Target: the receiver domain of a two-component response regulator from Flavobacteriaceae.

Target sequence: MKMIQILIIEDDDVTNFITETKLNEIGLHHIAIVTNGQMGIDYLKGNDCPDLILLDINMPILDGWEFLAAKKRLGLCPNIPIIITTSSGRPEDRFKATTFKDIYEYLEKPVNFDVLQRLLLNLEKKKLEC

Starting nanobody, numbered sequentially along the chain: QVQLQESGGGLVQAGGSLRLSCTASGRTFSDYSMGWFRQAPGKDREFVAAIFAFSGITDNAGSVKGRFTISRDNAKNTVYLQMNSLKPEDTAVYYCAAQRGILSRDPEDVDYWGQGTQVTVSS

Structure prediction before any mutation:
Amino acid sequence: MKMIQILIIEDDDVTNFITETKLNEIGLHHIAIVTNGQMGIDYLKGNDCPDLILLDINMPILDGWEFLAAKKRLGLCPNIPIIITTSSGRPEDRFKATTFKDIYEYLEKPVNFDVLQRLLLNLEKKKLEC
Amino acid sequence: QVQLQESGGGLVQAGGSLRLSCTASGRTFSDYSMGWFRQAPGKDREFVAAIFAFSGITDNAGSVKGRFTISRDNAKNTVYLQMNSLKPEDTAVYYCAAQRGILSRDPEDVDYWGQGTQVTVSS
């Protein structure tokens, strides 16, 4: 986990502080945070690809769905796992997530950090096996 | 590599129930989203239901919503499909599916398939 580069795309400052604090507690310190989908696209254009994207759906300027569509259209950082986080419980949003590749999980807010930690450990294990 | 083995298929009268099971071996079962697809004669393989690996969130095709329930038991490496209020149009070969990440409704994205189990619903 300590070598994993994480991009967080999330507009809420309190959520970002909590998420970063929790990730730091488990040894993950290579975290970039951007606050809308357009900044997410700009980050992927201007930087090495992260190992993981934590993507909030409901954001200003360019939402998470629009970010996913733009990332696919532009061919940015293919095969990088994406975890969707959302306050929506609607089945239509879950179905929509299944239409995108590389979605590793769909998590409803507030995010259960025990679930997130198990997922991150699984990602590190798979990376080492490669 | 994941190996999947379905069981529980058979002949049942309309309105009846069946429970399908799929047991996984090889790799860690808990790492995979699991689901079921079905294929009726002369038709394409279609999505039935999925259960996600980590969140446990389920997804169901509209045609089976309220009638079929997917569940998993990670201790037994087994996913289940409880099929209630069966109709003749549910007649198909049912395939267990495994996919890393969330399970796509597109069968071409599935990582591993079982051999299939026949479900026949008589009128």

All structures and outcomes here come from prediction, and no affinity has been measured.

## Variant 1

Together, p.Phe54His and p.Thr58Arg are expected to hurt, so the starting design remains the current lead. In CDR2, Phe54 rests against the target's Glu105, Arg118, Leu119 and Asn122, while Thr58 only grazes its Arg94. The variant cannot be placed reliably on the target, leaving no new contacts to interpret.

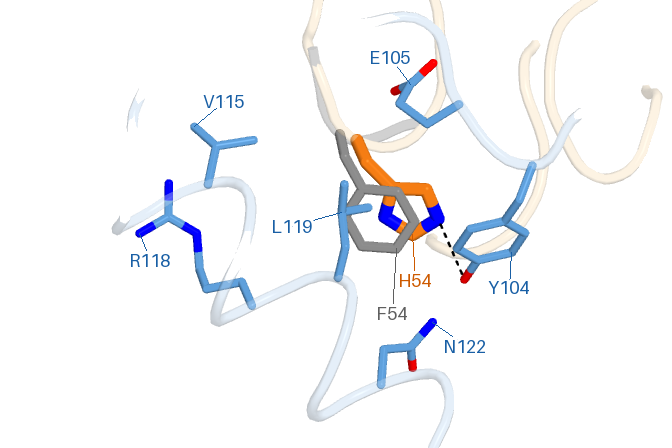
p.Phe54His near target Glu105, Arg118, Leu119 and Asn122, with the old side chain gray, the new one orange and target residues blue. Each close-up shows one of several predicted models, with close polar atoms joined by dashes; a bond that most other predictions lack is treated as absent in the text.

## Variant 2

The pair p.Ser30Asp and p.Ile57Tyr is expected to help and is carried forward. CDR1 position 30, previously without a stable contact, now brushes target Asn122. In CDR2, Tyr57 keeps the isoleucine's packing against target Arg94 but gives up Tyr106. An aromatic face can suit arginine's flat guanidinium group, though neither substitution is tested alone.

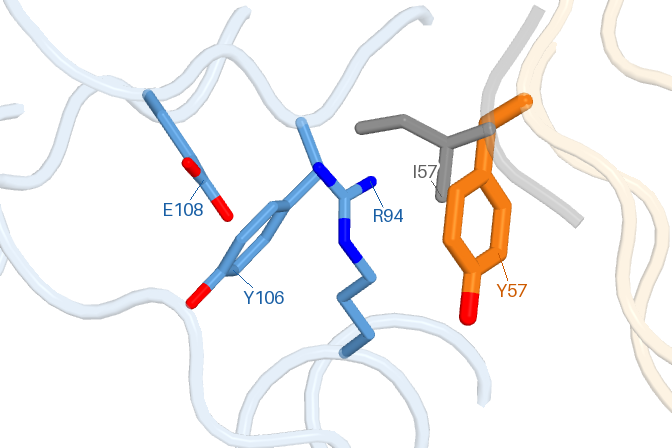
p.Ile57Tyr with target Arg94, Tyr106 and Glu108.

## Variant 3

Two CDR2 substitutions, p.Phe52Trp and p.Phe54Tyr, are expected to help, and both join the current lead. Phe52 only skims target Glu105, whereas the larger Trp52 packs against helical Thr98. Tyr54 retains backbone hydrogen bonds to target Glu105 and Arg118, and packing against both and Leu119. It also hydrogen-bonds to Asn122, suggesting that a ring with a polar tip suits this partly hydrophobic patch.

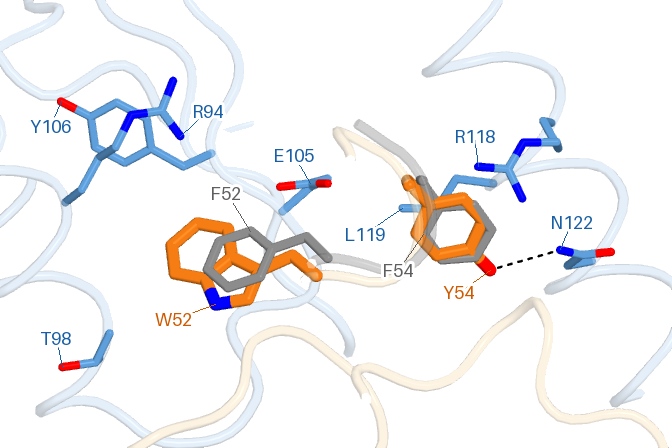
p.Phe54Tyr and p.Phe52Trp with target Thr98, Glu105, Arg118, Leu119 and Asn122.

## Variant 4

Combining p.Ala53Ser with p.Tyr54Glu is expected to hurt badly; neither is kept. Ser53 loses alanine's backbone hydrogen bond to target Arg118. Glu54 forms a salt bridge with that arginine and packs against Glu105, Val115 and Leu119, but lacks tyrosine's hydrogen bonds. The binder's Ser55 side chain also loses its bond to Glu105, and Trp52 leaves Thr98. The new charge pair apparently cannot offset this wider disruption.

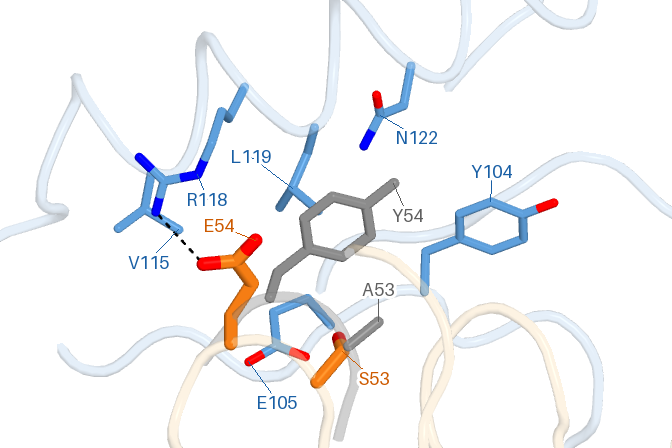
p.Tyr54Glu and p.Ala53Ser with target Glu105, Val115, Arg118, Leu119 and Asn122.

## Variant 5

With p.Asp31Asn and p.Trp52Phe, the change is expected to hurt substantially, and the current lead stands. Neutral Asn31 trades a salt bridge with target Lys126 for packing and a hydrogen bond at Asn122. Phe52 gives up Thr98 and merely grazes Glu105. Either the lost charge or the smaller ring could be responsible.

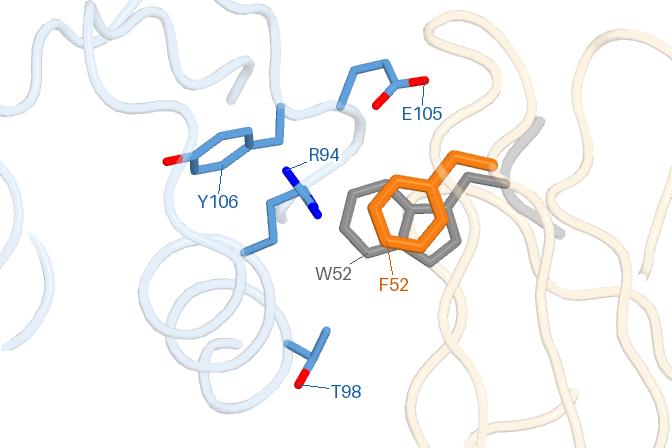
p.Trp52Phe with target Arg94, Thr98, Glu105 and Tyr106.

## Variant 6

The substitutions p.Arg27Pro and p.Tyr57Ser are expected to hurt and are dropped. CDR1 position 27 has no consistent target contact before or after. Ser57 scarcely reaches target Arg94, and the binder's Trp52 moves from Thr98 to that arginine, while its Ser104 bonds to the Thr98 backbone. Less cover over Arg94 is a plausible cost, although proline could also alter CDR1.

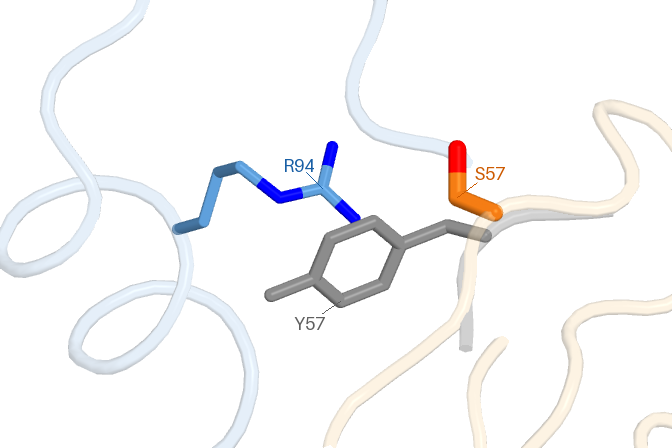
p.Tyr57Ser with target Arg94.

## Variant 7

Pairing p.Tyr57Phe with p.Ile102Leu is expected to make little difference, so the current lead stays. Phe57 still packs against target Arg94, suggesting that the hydroxyl is dispensable. In CDR3, Leu102 preserves packing with target Ala97, Thr98, Ile103 and Glu105 and the backbone-to-backbone hydrogen bond to Ile103, and adds Tyr104. This site seems to accept either branched hydrophobe.

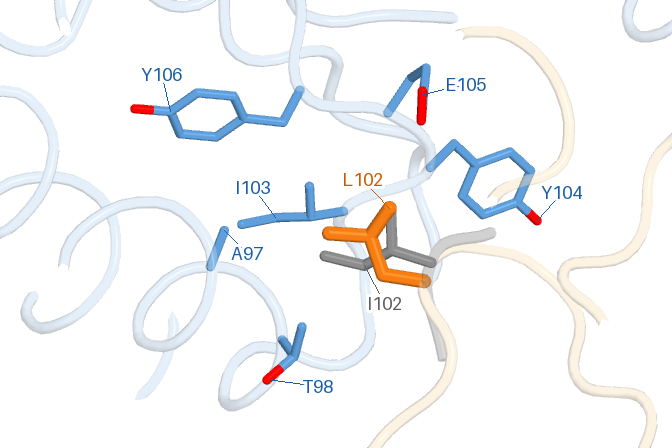
p.Ile102Leu with target Ala97, Thr98, Ile103, Tyr104 and Glu105.

## Variant 8

Here p.Tyr54Phe and p.Gly101Ile are expected to hurt considerably, and both are discarded. Phe54 still fills its patch but loses the hydrogen bond to target Asn122 and the backbone bond to Arg118. In CDR3, Ile101 packs against the target loop residues Ile103 and Tyr104, which glycine only brushes. The missing hydroxyl may matter, or the branched side chain may constrain CDR3.

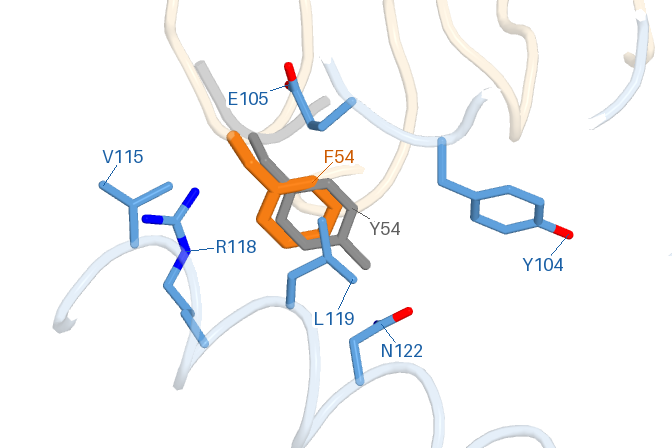
p.Tyr54Phe with target Glu105, Arg118, Leu119 and Asn122.

## Variant 9

Introducing p.Asp31Trp and p.Tyr54Val is expected to hurt, leaving the current lead in place. Trp31 lies against target Asn122 and forfeits the Lys126 salt bridge. Val54 reaches only Glu105 and Leu119, without tyrosine's hydrogen bonds, and the binder's Trp52 and Ile102 lose packing with Thr98 and Glu105, respectively. Valine is probably too short to span the patch.

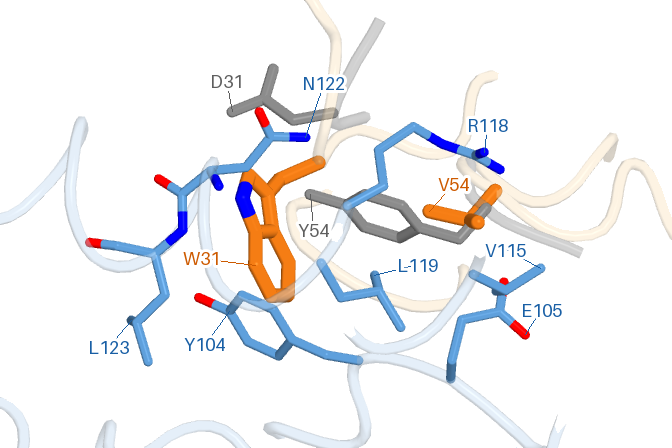
p.Tyr54Val and p.Asp31Trp with target Glu105, Arg118, Leu119 and Asn122.

## Variant 10

Together, p.Thr28Ser and p.Ser104Gly are expected to help, giving a new current lead. CDR1 position 28 stays clear of the target, and CDR3 position 104 only grazes target Thr98 either way. Elsewhere, the binder's Trp52 gains packing against Arg94 and its Asp31 loses the Lys126 salt bridge. Contacts at the substituted positions do not explain the gain.

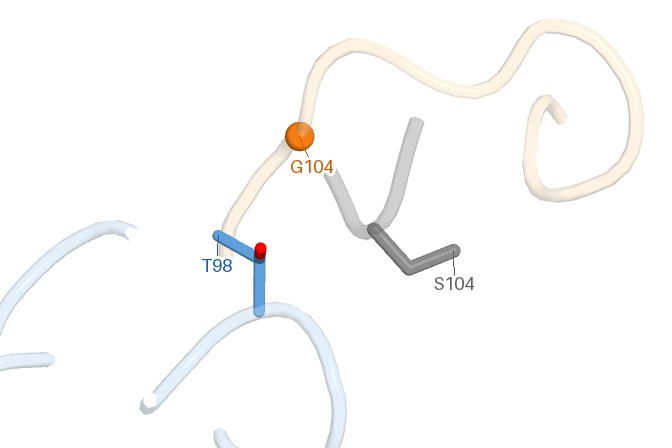
p.Ser104Gly with target Thr98.

## Variant 11

The combination of p.Tyr54Asp and p.Gly104His is expected to hurt and is set aside. Asp54 loses tyrosine's contacts and sits near the like-charged target Glu105. His104 packs against target Thr98 and Lys101 and bonds to the backbone of Phe100 and Ile103. The binder shifts, however, and its Ser55 loses its hydrogen bonds to Glu105. Charge repulsion, added bulk in CDR3 or both may drive the movement.

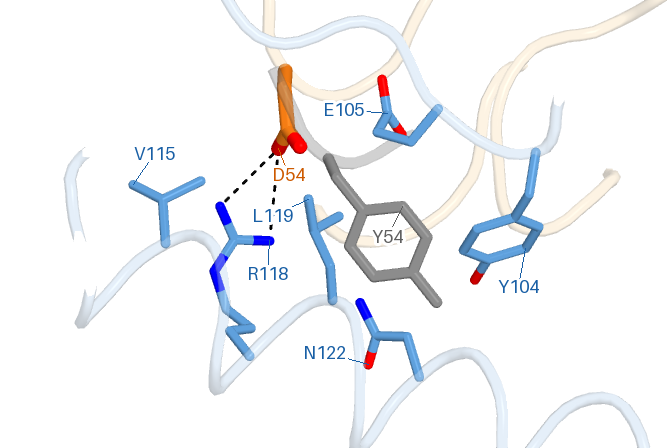
p.Tyr54Asp with target Glu105, Arg118, Leu119 and Asn122.

## Variant 12

Two serines, p.Tyr54Ser and p.Gly104Ser, are expected to hurt severely; neither is retained. No dependable binding arrangement emerges. Earlier leads accommodate serine at binder position 104, so suspicion falls mainly on removing the ring that lies against target Glu105, Arg118 and Leu119.

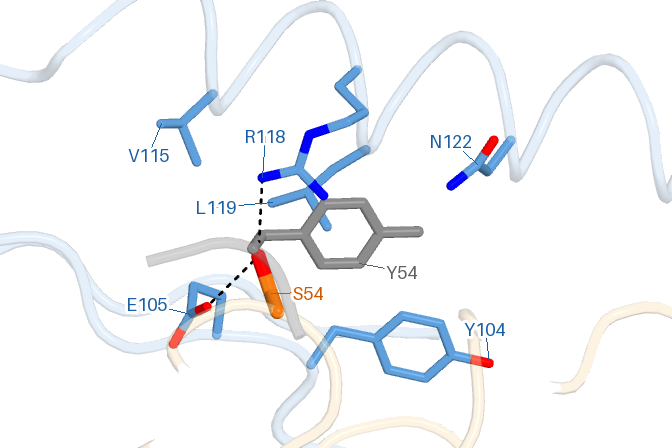
p.Tyr54Ser with target Glu105, Arg118, Leu119 and Asn122.

## Variant 13

Jointly, p.Asp31Leu and p.Tyr54Asp are expected to hurt a great deal, and the current lead is unchanged. Leu31 packs against target Asn122, which aspartate only brushes. This time Asp54 forms a salt bridge with Arg118 and keeps that backbone bond and the Leu119 contact, but loses Glu105 and Asn122. As with glutamate, charge pairing appears a poor replacement for the ring.

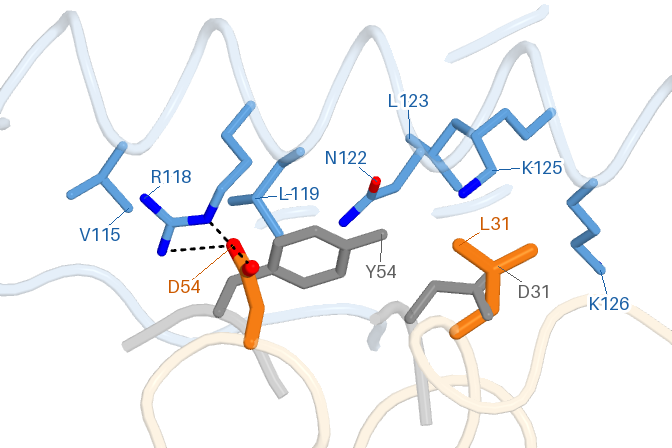
p.Tyr54Asp and p.Asp31Leu with target Arg118, Leu119 and Asn122.

## Variant 14

The neighboring substitutions p.Tyr54Met and p.Ser55Asp are expected to hurt markedly and go no further. Met54 packs against target Glu105, Val115, Arg118 and Leu119 but makes none of tyrosine's hydrogen bonds. Asp55 pairs with target Arg94, abandoning serine's backbone and side-chain bonds to Glu105. Packing and a salt bridge seem unable to replace this hydrogen-bond network.

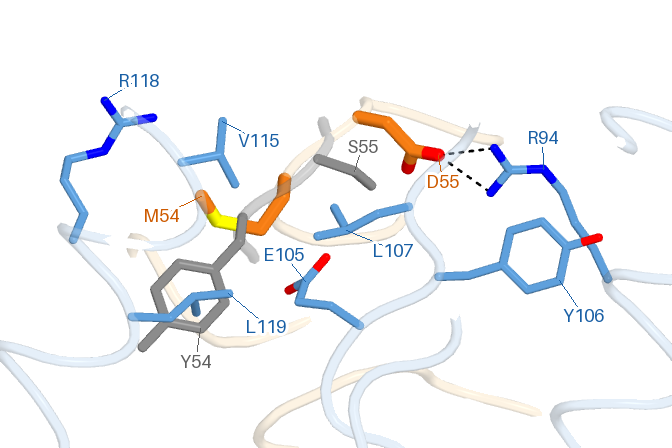
p.Tyr54Met and p.Ser55Asp with target Arg94, Glu105, Val115, Arg118 and Leu119.

## Variant 15

Making p.Tyr57Ile and p.Arg100Asp is expected to hurt strongly, so neither is adopted. Ile57 keeps target Arg94 and regains Tyr106. In CDR3, Arg100 packs against target Tyr104 and Lys126 despite sharing the lysine's charge; Asp100 instead forms a salt bridge with Lys126 and both packs and hydrogen-bonds with Tyr104. The binder's Tyr54 loses its backbone bond to Arg118. These mostly attractive contacts do not readily explain such a large loss.

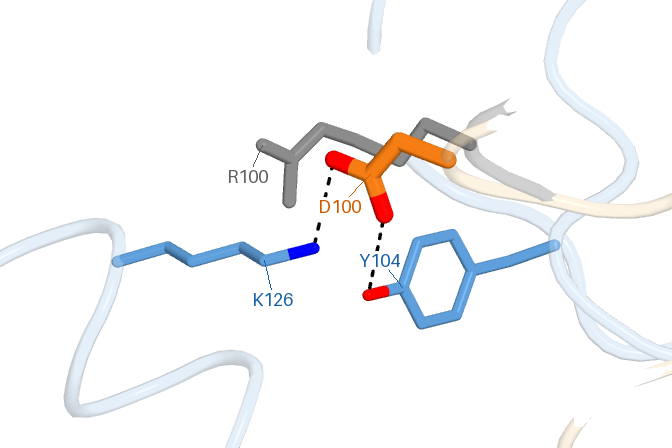
p.Arg100Asp with target Tyr104 and Lys126.

## Variant 16

With p.Asp30Lys and p.Ser55Asn, the variant is expected to hurt heavily and is not kept. Its placement is too uncertain to assign contacts. Lysine may be repelled by target Arg118, which Asp30 lightly touches, and asparagine may not fit where Ser55 bonds to Glu105.

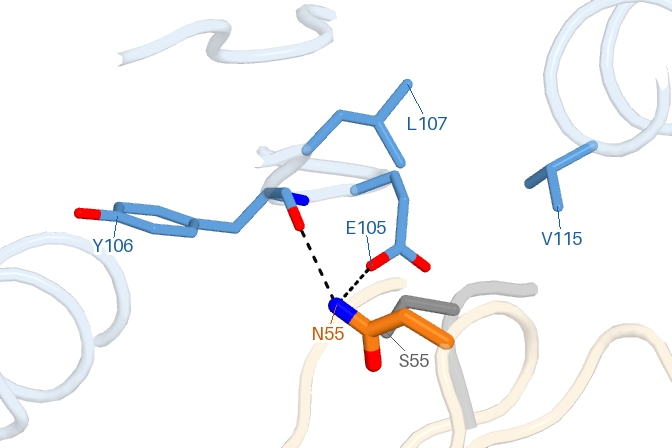
p.Ser55Asn with target Glu105, Tyr106, Leu107 and Val115.

## Variant 17

The pair p.Asp31Glu and p.Gly101Gln is expected to help and enters the current lead. Glu31, like aspartate, only brushes target Asn122. Gln101 goes beyond glycine's glancing contacts, packing against target Asp102 and Tyr104 and hydrogen-bonding to the Asp102 backbone. The binder's Asp30 gains a salt bridge with Arg118 and a hydrogen bond to Asn122, and Trp52 adds Glu105, although Tyr54 loses its backbone bond to Arg118. A flexible amide plausibly suits the target loop, but the gain belongs to the pair.

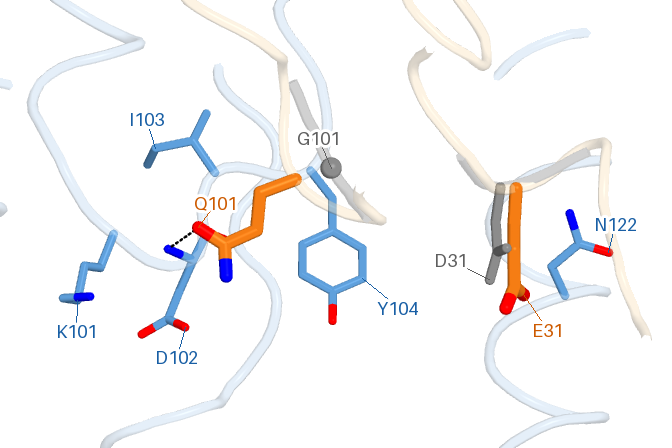
p.Gly101Gln and p.Asp31Glu with target Asp102, Tyr104 and Asn122.

## Final design

Variant 17 is the best overall, with a confidently predicted interface and a large computed improvement over the start. It carries p.Thr28Ser, p.Ser30Asp, p.Asp31Glu, p.Phe52Trp, p.Phe54Tyr, p.Ile57Tyr, p.Gly101Gln and p.Ser104Gly.

Final sequence: QVQLQESGGGLVQAGGSLRLSCTASGRSFDEYSMGWFRQAPGKDREFVAAIWAYSGYTDNAGSVKGRFTISRDNAKNTVYLQMNSLKPEDTAVYYCAAQRQILGRDPEDVDYWGQGTQVTVSS

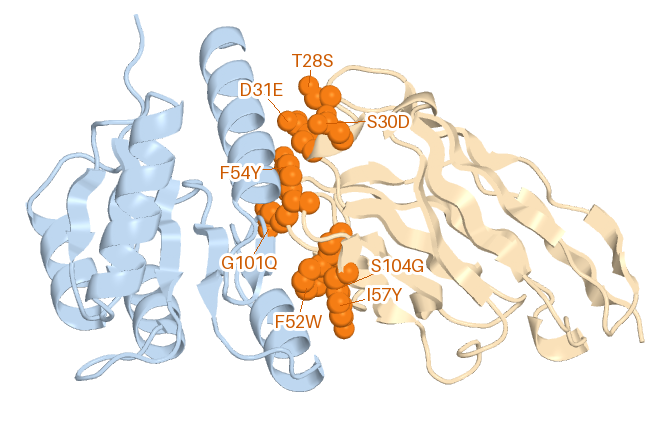
The final complex, with the target pale blue, the binder pale orange and side chains that differ from the start as orange spheres.

## What the target wants

Because substitutions come in pairs, individual preferences are inferences. The predictions favor an aromatic CDR2 spanning the target's Glu105 strand and the helices beside it. Binder Tyr54 packs against Glu105, Arg118 and Leu119 and hydrogen-bonds to Asn122, flanked by small Ala53 and Ser55, which bond to Arg118 and Glu105, respectively. Trp52 covers Arg94, Thr98, Glu105 and Tyr106, and either tyrosine or phenylalanine at 57 suits Arg94.

In CDR3, they favor isoleucine or leucine at 102 against target Ala97, Thr98 and Ile103, glutamine at 101 along the Asp102 loop, a long arginine at 100 against Tyr104 and Lys126, and glycine at 104. In CDR1, Asp30 complements target Arg118 and Asn122, and Arg27 pairs with Glu129 in the final model.

The predictions disfavor replacing binder Tyr54, especially with small or acidic residues, enlarging Ser55, and shrinking the rings at 52 and 57. They also argue against trading established packing or hydrogen bonds for a salt bridge, since every variant that does so at 54, 55 or 100 is expected to hurt.